Improving a minibinder against a Nudix hydrolase domain, one variant at a time

The target is a Nudix hydrolase domain-containing protein from Actinomycetes.

Target sequence: MTDTHENHATIRYTADVVAVTDDGRVLLIKRDWDPYEGHWALPGGHVDQGETGLQAAVRELEEETGVRVAEDELRLVGVWDQPDRDPRGRYVTVTYLATVPADTQATAGDDARDARWWPLTNLPQPLAFDHVDILNAVLRATR

Starting minibinder sequence: EVEYELTVYGKSLEELLKLLKEKIDDELFKAIEEPLKKAFERLEKKRKKRKRTLYQASPRVGRVWASLYYENGEYELVFRKFEE

Backbone model:
């Protein structure tokens, strides 16, 4: 039997935030579970049913780091959709940029082992997923 | 690369495990069973703690990823085996 079915795997949708201070640091969380357990990553997560990516970005940033920003303080950076960027399946992520004061405090939330501000000139290695590419794109866009 | 991927749906972990056991070889099932039980516990803790429409946990053992999702009153398990 020749099935003409395509395996229309679910596309999962996440939102990430590049939160930078005006003195050149970026907020990363240390992942507490797979994939990439123990790696540094941008704050973010799955977009809930009924949420926009922007709404999820605001929510996930606060949940994971305690940092609160308003939706109108976020700017779209781009979309990353390489088929193999996430080992769990087909993942598309939308990334937003927030600029916050240098004295902004962050505290790791439920799903993060740690949350820290890192100099953009000295990022931790390795980063989870394709987040190094995301950060490089932000750096190019802000120059 | 992904050697194969399959998806099963169920109303409980017990149902998911039964379906998965029927579809993968015994060695792989034995390897992922306990990690998947731990992932289910983590997912259920999230469900009790936060109100969301989608919950997820995805254990890995070697070249096997098993992603557990809960949405709309049903569990979805996506099992992926990667090539050597």
């Amino acid at each position: 039997m020749t099935d003409t079915h395509e395996n229309h795997a679910t596309i999962r949708y996440t939102a990430d935030v590049v939160a930078v201070t005006d003195d050149g640091r970026v907020l990363l969380i240390k992942r507490d579970w797979d994939p990439y357990e123990g790696h540094w990553a941008l704050p973010g997560g799955h977009v809930d049913q009924g949420e926009t990516g922007l709404q999820a970005a605001v929510r996930e940033l606060e949940e994971e780091t305690g940092v609160r920003v308003a939706e109108d303080e976020l700017r779209l950076v781009g979309v990353w959709d390489q088929p193999d960027r996430d080992p769990r399946g087909r993942y598309v992520t939308v990334t937003y940029l927030a600029t916050v004061p240098a004295d902004t405090q962050a505290t790791a939330g439920d799903d993060a082992r740690d949350a820290r501000w890192w100099p953009l000139t000295n990022l931790p290695q390795p980063l989870a997923f394709d987040h190094v590419d995301i950060l490089n794109a932000v750096l190019r866009a802000t120059r | 690369e992904v050697e194969y991927e399959l998806t099963v749906y169920g109303k409980s972990l017990e149902e998911l495990l039964k379906l998965l056991k029927e579809k993968i070889d015994d060695e792989l099932f034995k390897a992922i069973e306990e990690p998947l039980k731990k992932a289910f516990e983590r997912l259920e803790k999230k469900r009790k703690k936060r109100k969301r429409t989608l919950y997820q946990a995805s254990p890995r053992v070697g070249r096997v990823w098993a992603s557990l999702y809960y949405e709309n009153g049903e569990y979805e398990l996506v099992f992926r085996k990667f090539e050597e």

Every structure and every binding effect described here was computed by a model that scores the interface; nothing was measured.

The first variant joined two substitutions, Leu54Arg/Arg80Thr. In the starting design, the first reference, Leu54 sat in a loop against the target's His46. Arg80, on the fourth strand, lay along target Pro87, Arg88 and Gly89 and hydrogen-bonded to the backbone of Pro87. The pair was predicted to make a much looser binder than the reference, which therefore stayed in place. The model could not settle on a placement for this complex, so there were no new contacts to read. One substitution put a charge where a greasy side chain had been and the other removed a charge, and the result does not say which mattered more.

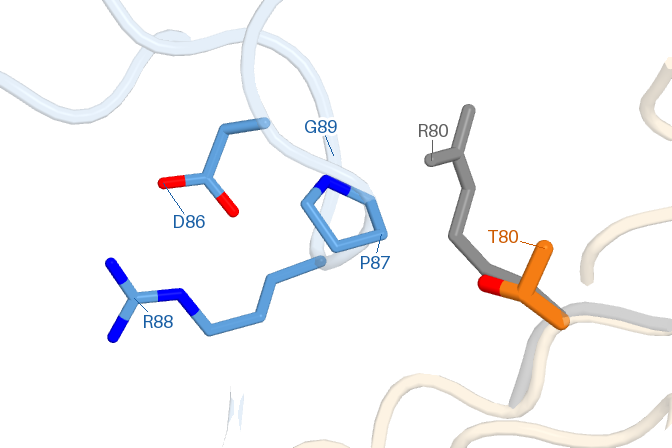
Arg80Thr, with the old side chain in gray, the new one in orange and target residues Asp86, Pro87, Arg88 and Gly89 in blue, the variant being laid onto the earlier design's pose. Only one of the repeated predictions is pictured each time, with dashes for its possible hydrogen bonds; only those that persist from model to model count as bonds in the text.

The next variant, Arg50Lys/Thr53Pro, changed two loop positions. Arg50 paired its charge with target Glu63 and Asp110, while the Thr53 side chain hydrogen-bonded to the backbone of target Gln49. Incorporating both substitutions was predicted to reduce affinity by a wide margin, and the reference was kept. Lys50 held on to Glu63 but lost Asp110, and Pro53 rested on target Asp48 without the hydrogen bond to Gln49. Proline has no side-chain polar group to replace threonine's, which may have contributed, though the pair cannot be separated here.

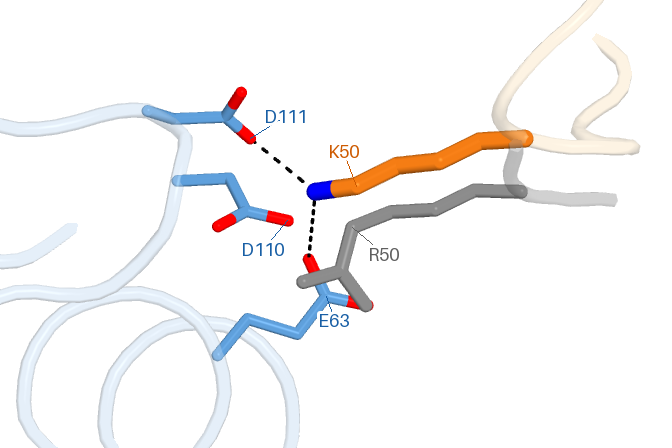
Arg50Lys beside target residues Glu63, Asp110 and Asp111.

Gln56Glu came next, on the second strand, where Gln56 touched target His46 and hydrogen-bonded to target Arg88. The substitution was predicted to be beneficial for binding the target, a plain improvement, and the variant became the new reference. Glu56 still touched His46 and now formed a salt bridge with Arg88. The likely reason is charge: a negative side chain suits a positive arginine better than a neutral one. In the same model, the binder's Thr53 also gained contacts with target Asp48, and its Glu71 gained a hydrogen bond to target Gln49.

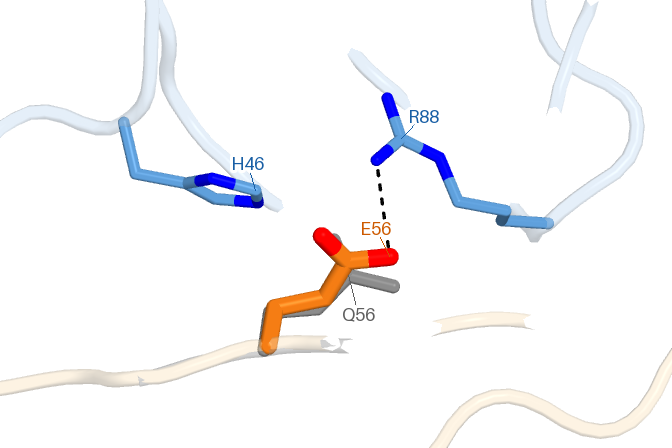
Gln56Glu beside target residues His46 and Arg88.

Ala57Gly altered the neighboring strand residue, which had no lasting contact with the target. Even so, the variant was predicted to be a far looser binder than the reference, and it was set aside. Gly57 touched nothing on the target either, but Thr53 lost its contacts with Asp48. The effect was therefore indirect, and the contacts alone do not explain its size.

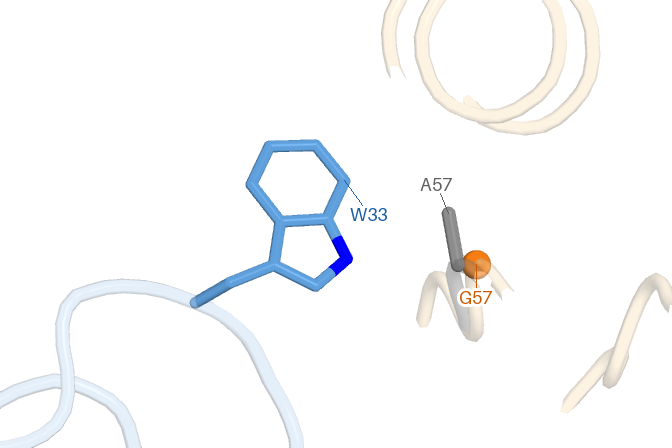
Ala57Gly, with target residue Trp33 shown.

Thr53Ser returned to the loop. Thr53 now hydrogen-bonded to Asp48 through both its backbone and its side chain, and its side chain also reached the backbone of Gln49. Incorporating serine was predicted to leave affinity about the same, so the reference did not change. Ser53 kept the backbone bond to Asp48 and the bond to Gln49's backbone, but lost the side-chain bond to Asp48. Both residues carry a hydroxyl group, which probably explains why the swap was tolerated.

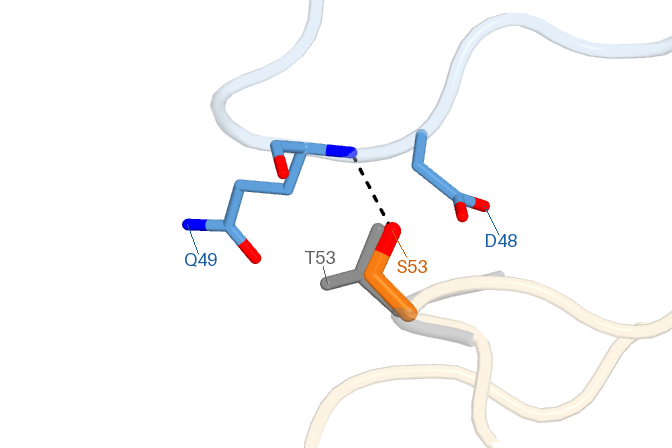
Thr53Ser beside target residues Asp48 and Gln49.

Leu54Phe placed an aromatic ring at the loop position that touched target His46. This was predicted to be strongly detrimental to binding the target, and the reference stood. Phe54 actually touched more of the target, reaching Arg12 as well as His46, with a backbone hydrogen bond to Asp48. Meanwhile Thr53 lost its packing against Asp48, and Glu71 lost its links to Arg12 and Gln49. The larger side chain may have disturbed these neighbors.

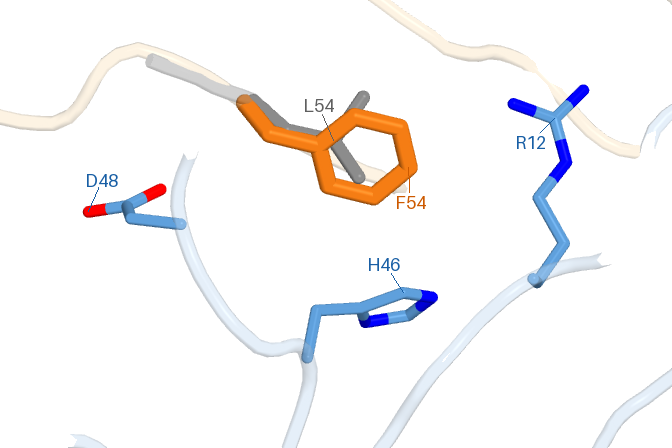
Leu54Phe beside target residues Arg12, His46 and Asp48.

Ala57Met went back to the strand position without target contacts, this time with a longer side chain. The variant was predicted to be neither tighter nor looser than the reference, which was retained. Met57 reached target Trp33, but elsewhere Lys49 lost its packing on Asp110, Thr53 its backbone bond to Asp48, and Glu71 its salt bridge with Arg12. The new greasy contact was probably offset by these losses.

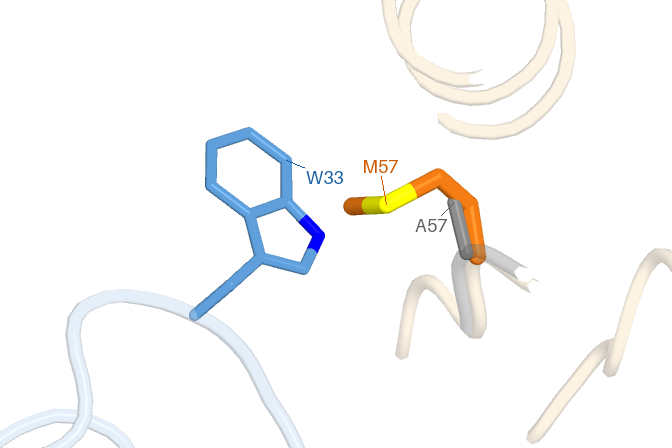
Ala57Met beside target residue Trp33.

Leu54Ile/Pro59Ala paired a loop substitution with one on the second strand. Leu54 rested on His46, and Pro59 made only slight contact with target Asp34. Incorporating the two was predicted to boost affinity plainly, and the variant became the new reference. Ile54 touched both Arg12 and His46, while Ala59 had no lasting contact. Nearby, the binder's Ser58 gained a hydrogen bond to the backbone of Asp34, and Arg80 gained one to the backbone of Asp86. Isoleucine is as greasy as leucine and no larger, so it could keep the contact with His46, but the gain belongs to the pair and cannot be assigned to either substitution.

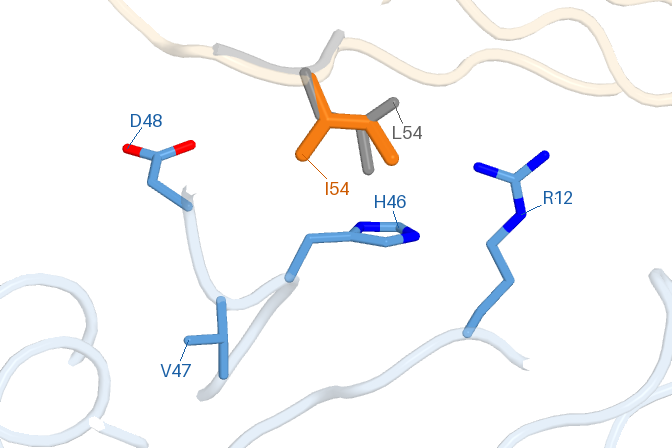
Leu54Ile beside target residues Arg12, His46, Val47 and Asp48.

Arg50Lys was then tried alone. In this reference, Arg50 packed against Glu63 and formed a salt bridge with it. The substitution was predicted to be neutral for binding the target, and the reference remained. Lys50 kept both contacts with Glu63 and added a salt bridge with Asp111. A positive charge seems to be what this acidic patch requires, whichever residue carries it. The result also casts suspicion on Thr53Pro in the earlier pair, though the rest of the binder had changed in the meantime.

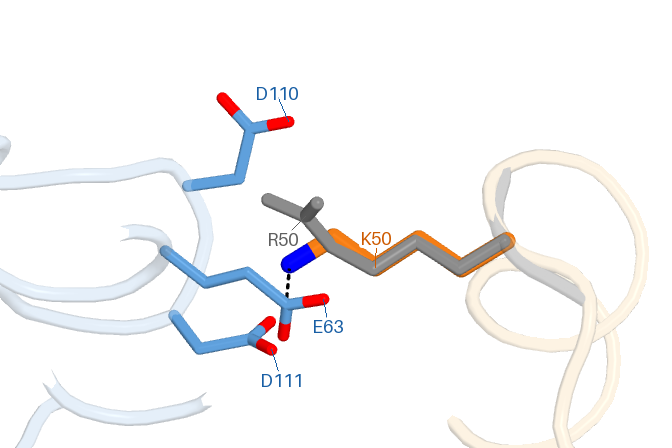
Arg50Lys, as a single substitution, beside target residues Glu63, Asp110 and Asp111.

Asn72Gly removed a loop side chain that hydrogen-bonded to target Gln49. The variant was predicted to bind about as tightly as the reference, neither better nor worse, and was not carried forward. Gly72 made no lasting contact, while Lys49 packed on Asp110 and Arg50 formed a salt bridge with Asp111. The lost polar contact was apparently dispensable, or made up for by those charged ones.

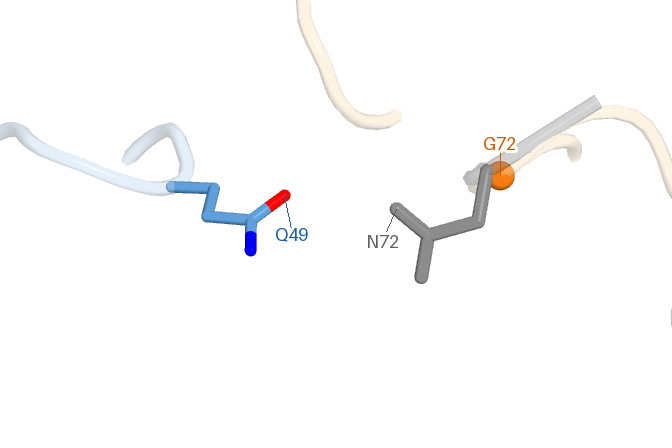
Asn72Gly beside target residue Gln49.

Phe82Tyr added a hydroxyl group to an aromatic residue on the fourth strand that packed on target Pro87. Incorporating it was predicted not to alter affinity noticeably, and the reference was unchanged. Tyr82 still packed on Pro87 and hydrogen-bonded to its backbone, but Arg80 lost its own bonds to the backbones of Asp86 and Pro87. One polar contact seems to have been traded for others.

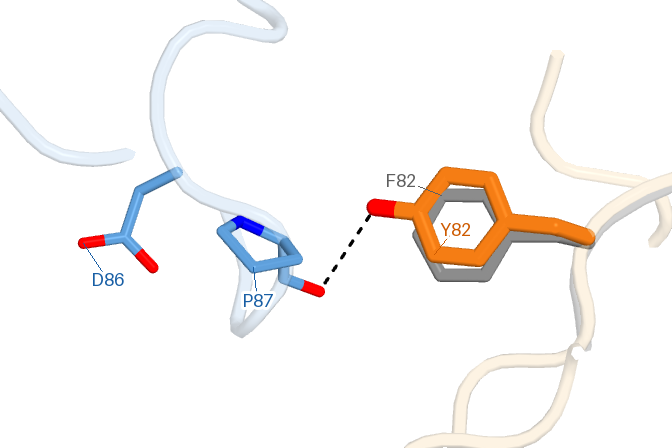
Phe82Tyr beside target residues Asp86 and Pro87.

Glu71Lys reversed a charge on the third strand, where Glu71 formed a salt bridge with Arg12 and a hydrogen bond to Gln49. It was predicted to be detrimental to binding the target, a plain loss, and the reference was kept. Lys71 made only slight contact with Gln49, and Ile54 no longer packed on His46. A positive side chain cannot pair with the positive Arg12, which probably accounts for at least part of the loss.

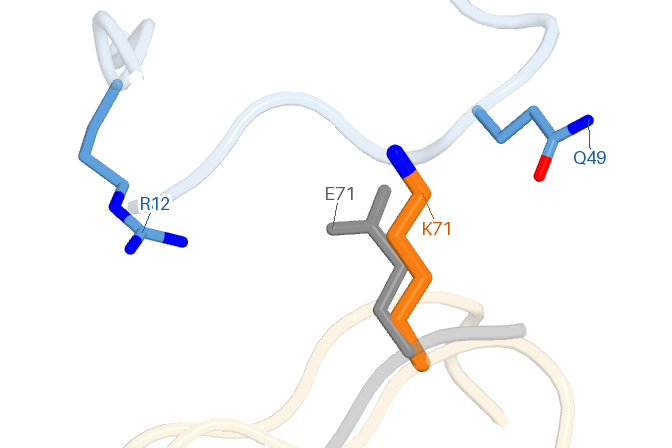
Glu71Lys beside target residues Arg12 and Gln49.

Glu56Tyr replaced the acid that packed on His46 and formed a salt bridge with Arg88. The variant was predicted to be a much looser binder than the reference, which stayed as it was. Tyr56 still packed on both target residues, but the salt bridge was gone, along with Thr53's packing on Asp48 and Ser58's on Arg88. An aromatic ring evidently did not make up for the missing negative charge.

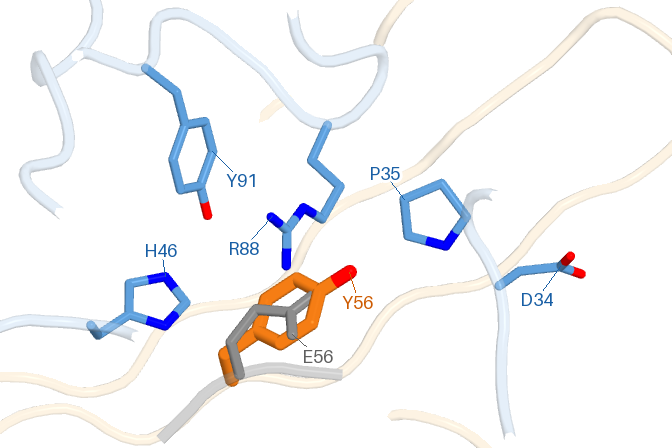
Glu56Tyr beside target residues Asp34, Pro35, His46, Arg88 and Tyr91.

Thr53Val/Tyr69Gln changed two residues with polar contacts. Thr53 hydrogen-bonded to Asp48 and Gln49, while Tyr69, on the third strand, packed on Arg12 and hydrogen-bonded to target Tyr91. Incorporating both was predicted to reduce affinity severely, and the reference was not replaced. The model had no trustworthy arrangement to offer, so no contacts can be compared. Valine lacks threonine's hydroxyl and glutamine lacks tyrosine's ring; either loss could have hurt.

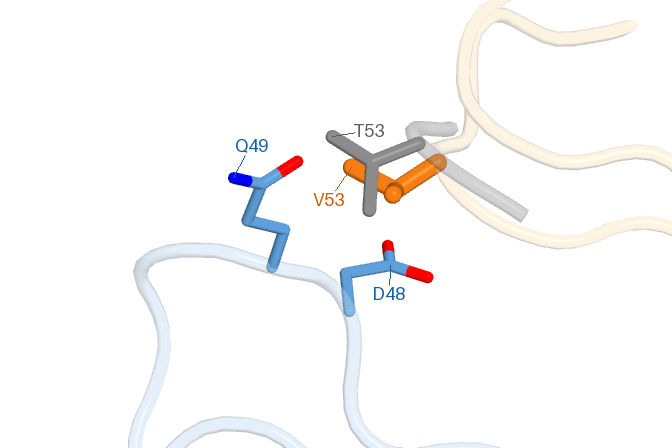
Thr53Val beside target residues Asp48 and Gln49.

Trp65Leu shrank a large aromatic residue on the third strand that packed on target Asp34, Pro35 and Pro87. It was predicted to be beneficial for binding the target, a plain gain, and the variant became the new reference. Leu65 touched Pro87 and Arg88. Although the side chain left Asp34, the binder's Arg60 now packed there and made a backbone hydrogen bond to it, and Ser58 packed on it too. The smaller side chain may have made room for these neighbors.

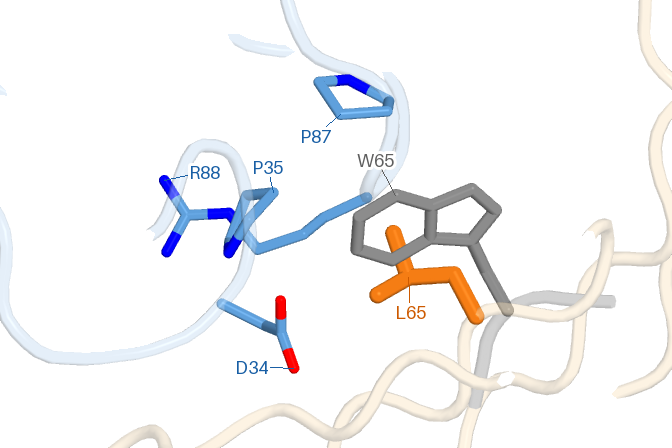
Trp65Leu beside target residues Asp34, Pro35, Pro87 and Arg88.

Arg60Glu/Leu68Ile combined that newly engaged Arg60, on the second strand, with Leu68, a third-strand residue that had no lasting target contact. The variant was predicted to be neither tighter nor looser than the reference, which was kept. Glu60 preserved the packing and the backbone bond to Asp34, despite bringing two negative charges close together. The backbone bond does not depend on the side chain's charge, which may be why the change was tolerated. Ile68 again touched nothing.

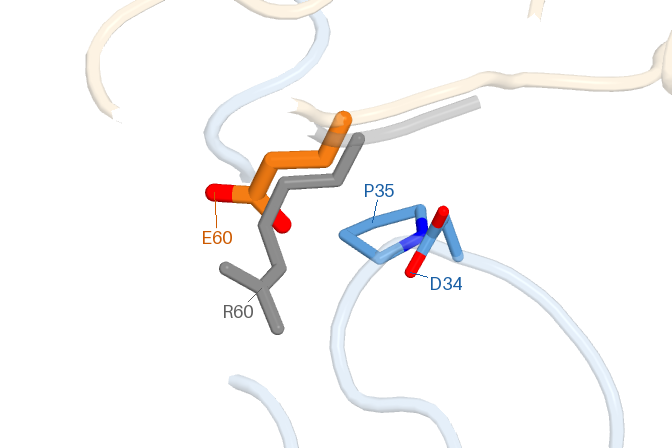
Arg60Glu beside target residues Asp34 and Pro35.

Glu71Leu revisited the third-strand acid, which by now made only slight contact with Arg12. Incorporating leucine was predicted to reduce affinity drastically, so the reference held. No reliable pose emerged, leaving the cause open. Losing the negative charge near Arg12 is a plausible factor, in keeping with the result for lysine, but so slight a contact does not explain so large an effect.

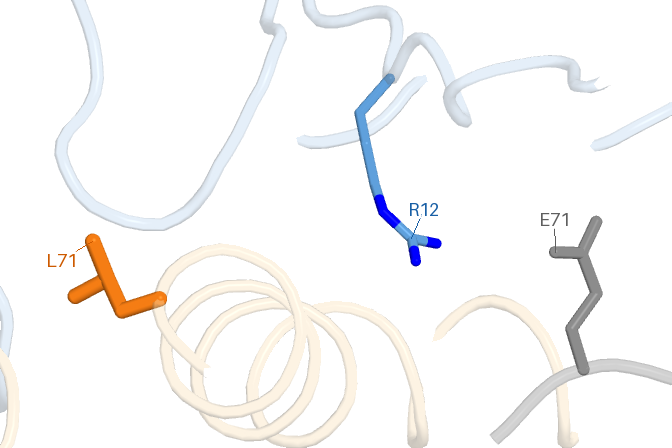
Glu71Leu beside target residue Arg12, the variant being laid onto the earlier design's pose.

The best design overall was therefore the Trp65Leu variant, which also carried Gln56Glu, Leu54Ile and Pro59Ala. It was predicted to bind far better than the starting design.

Final minibinder sequence: EVEYELTVYGKSLEELLKLLKEKIDDELFKAIEEPLKKAFERLEKKRKKRKRTIYEASARVGRVLASLYYENGEYELVFRKFEE

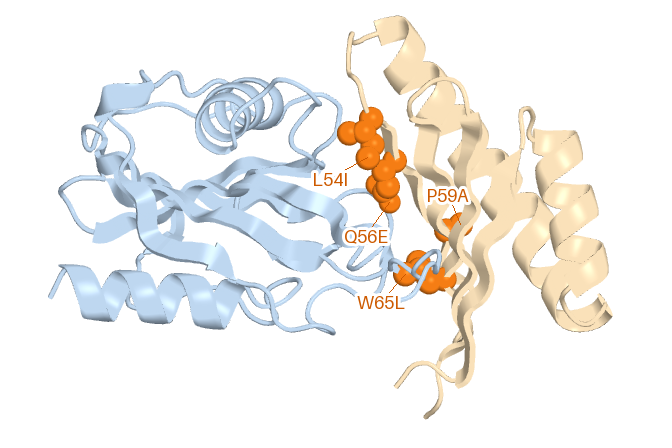
The whole final complex, with the target in pale blue, the binder in pale orange and the side chains that differ from the start as orange spheres.

What this target wants, as far as the predictions show, is charge matched to charge around a few compact greasy contacts. They favor an acid at position 56, facing Arg88, and glutamate at 71, near Arg12. At position 50, either arginine or lysine serves against Glu63. Position 53 favors a small side chain with a hydroxyl, threonine or serine, beside Asp48 and Gln49; proline and valine appeared only in failed pairs, so the case against them is less certain. Position 54, against His46, favors a compact aliphatic residue: phenylalanine did badly, arginine failed alongside Arg80Thr, and isoleucine's gain was shared with Pro59Ala. At 65, leucine was favored over tryptophan beside Pro87. Arg80 and Tyr69 are probably worth keeping, though each was changed only in a pair. Positions 72 and 82 tolerated the changes tried, as did 60 in its pair. At 57, alanine and methionine were equivalent, but glycine is best avoided, a reminder that a residue without target contacts can still matter.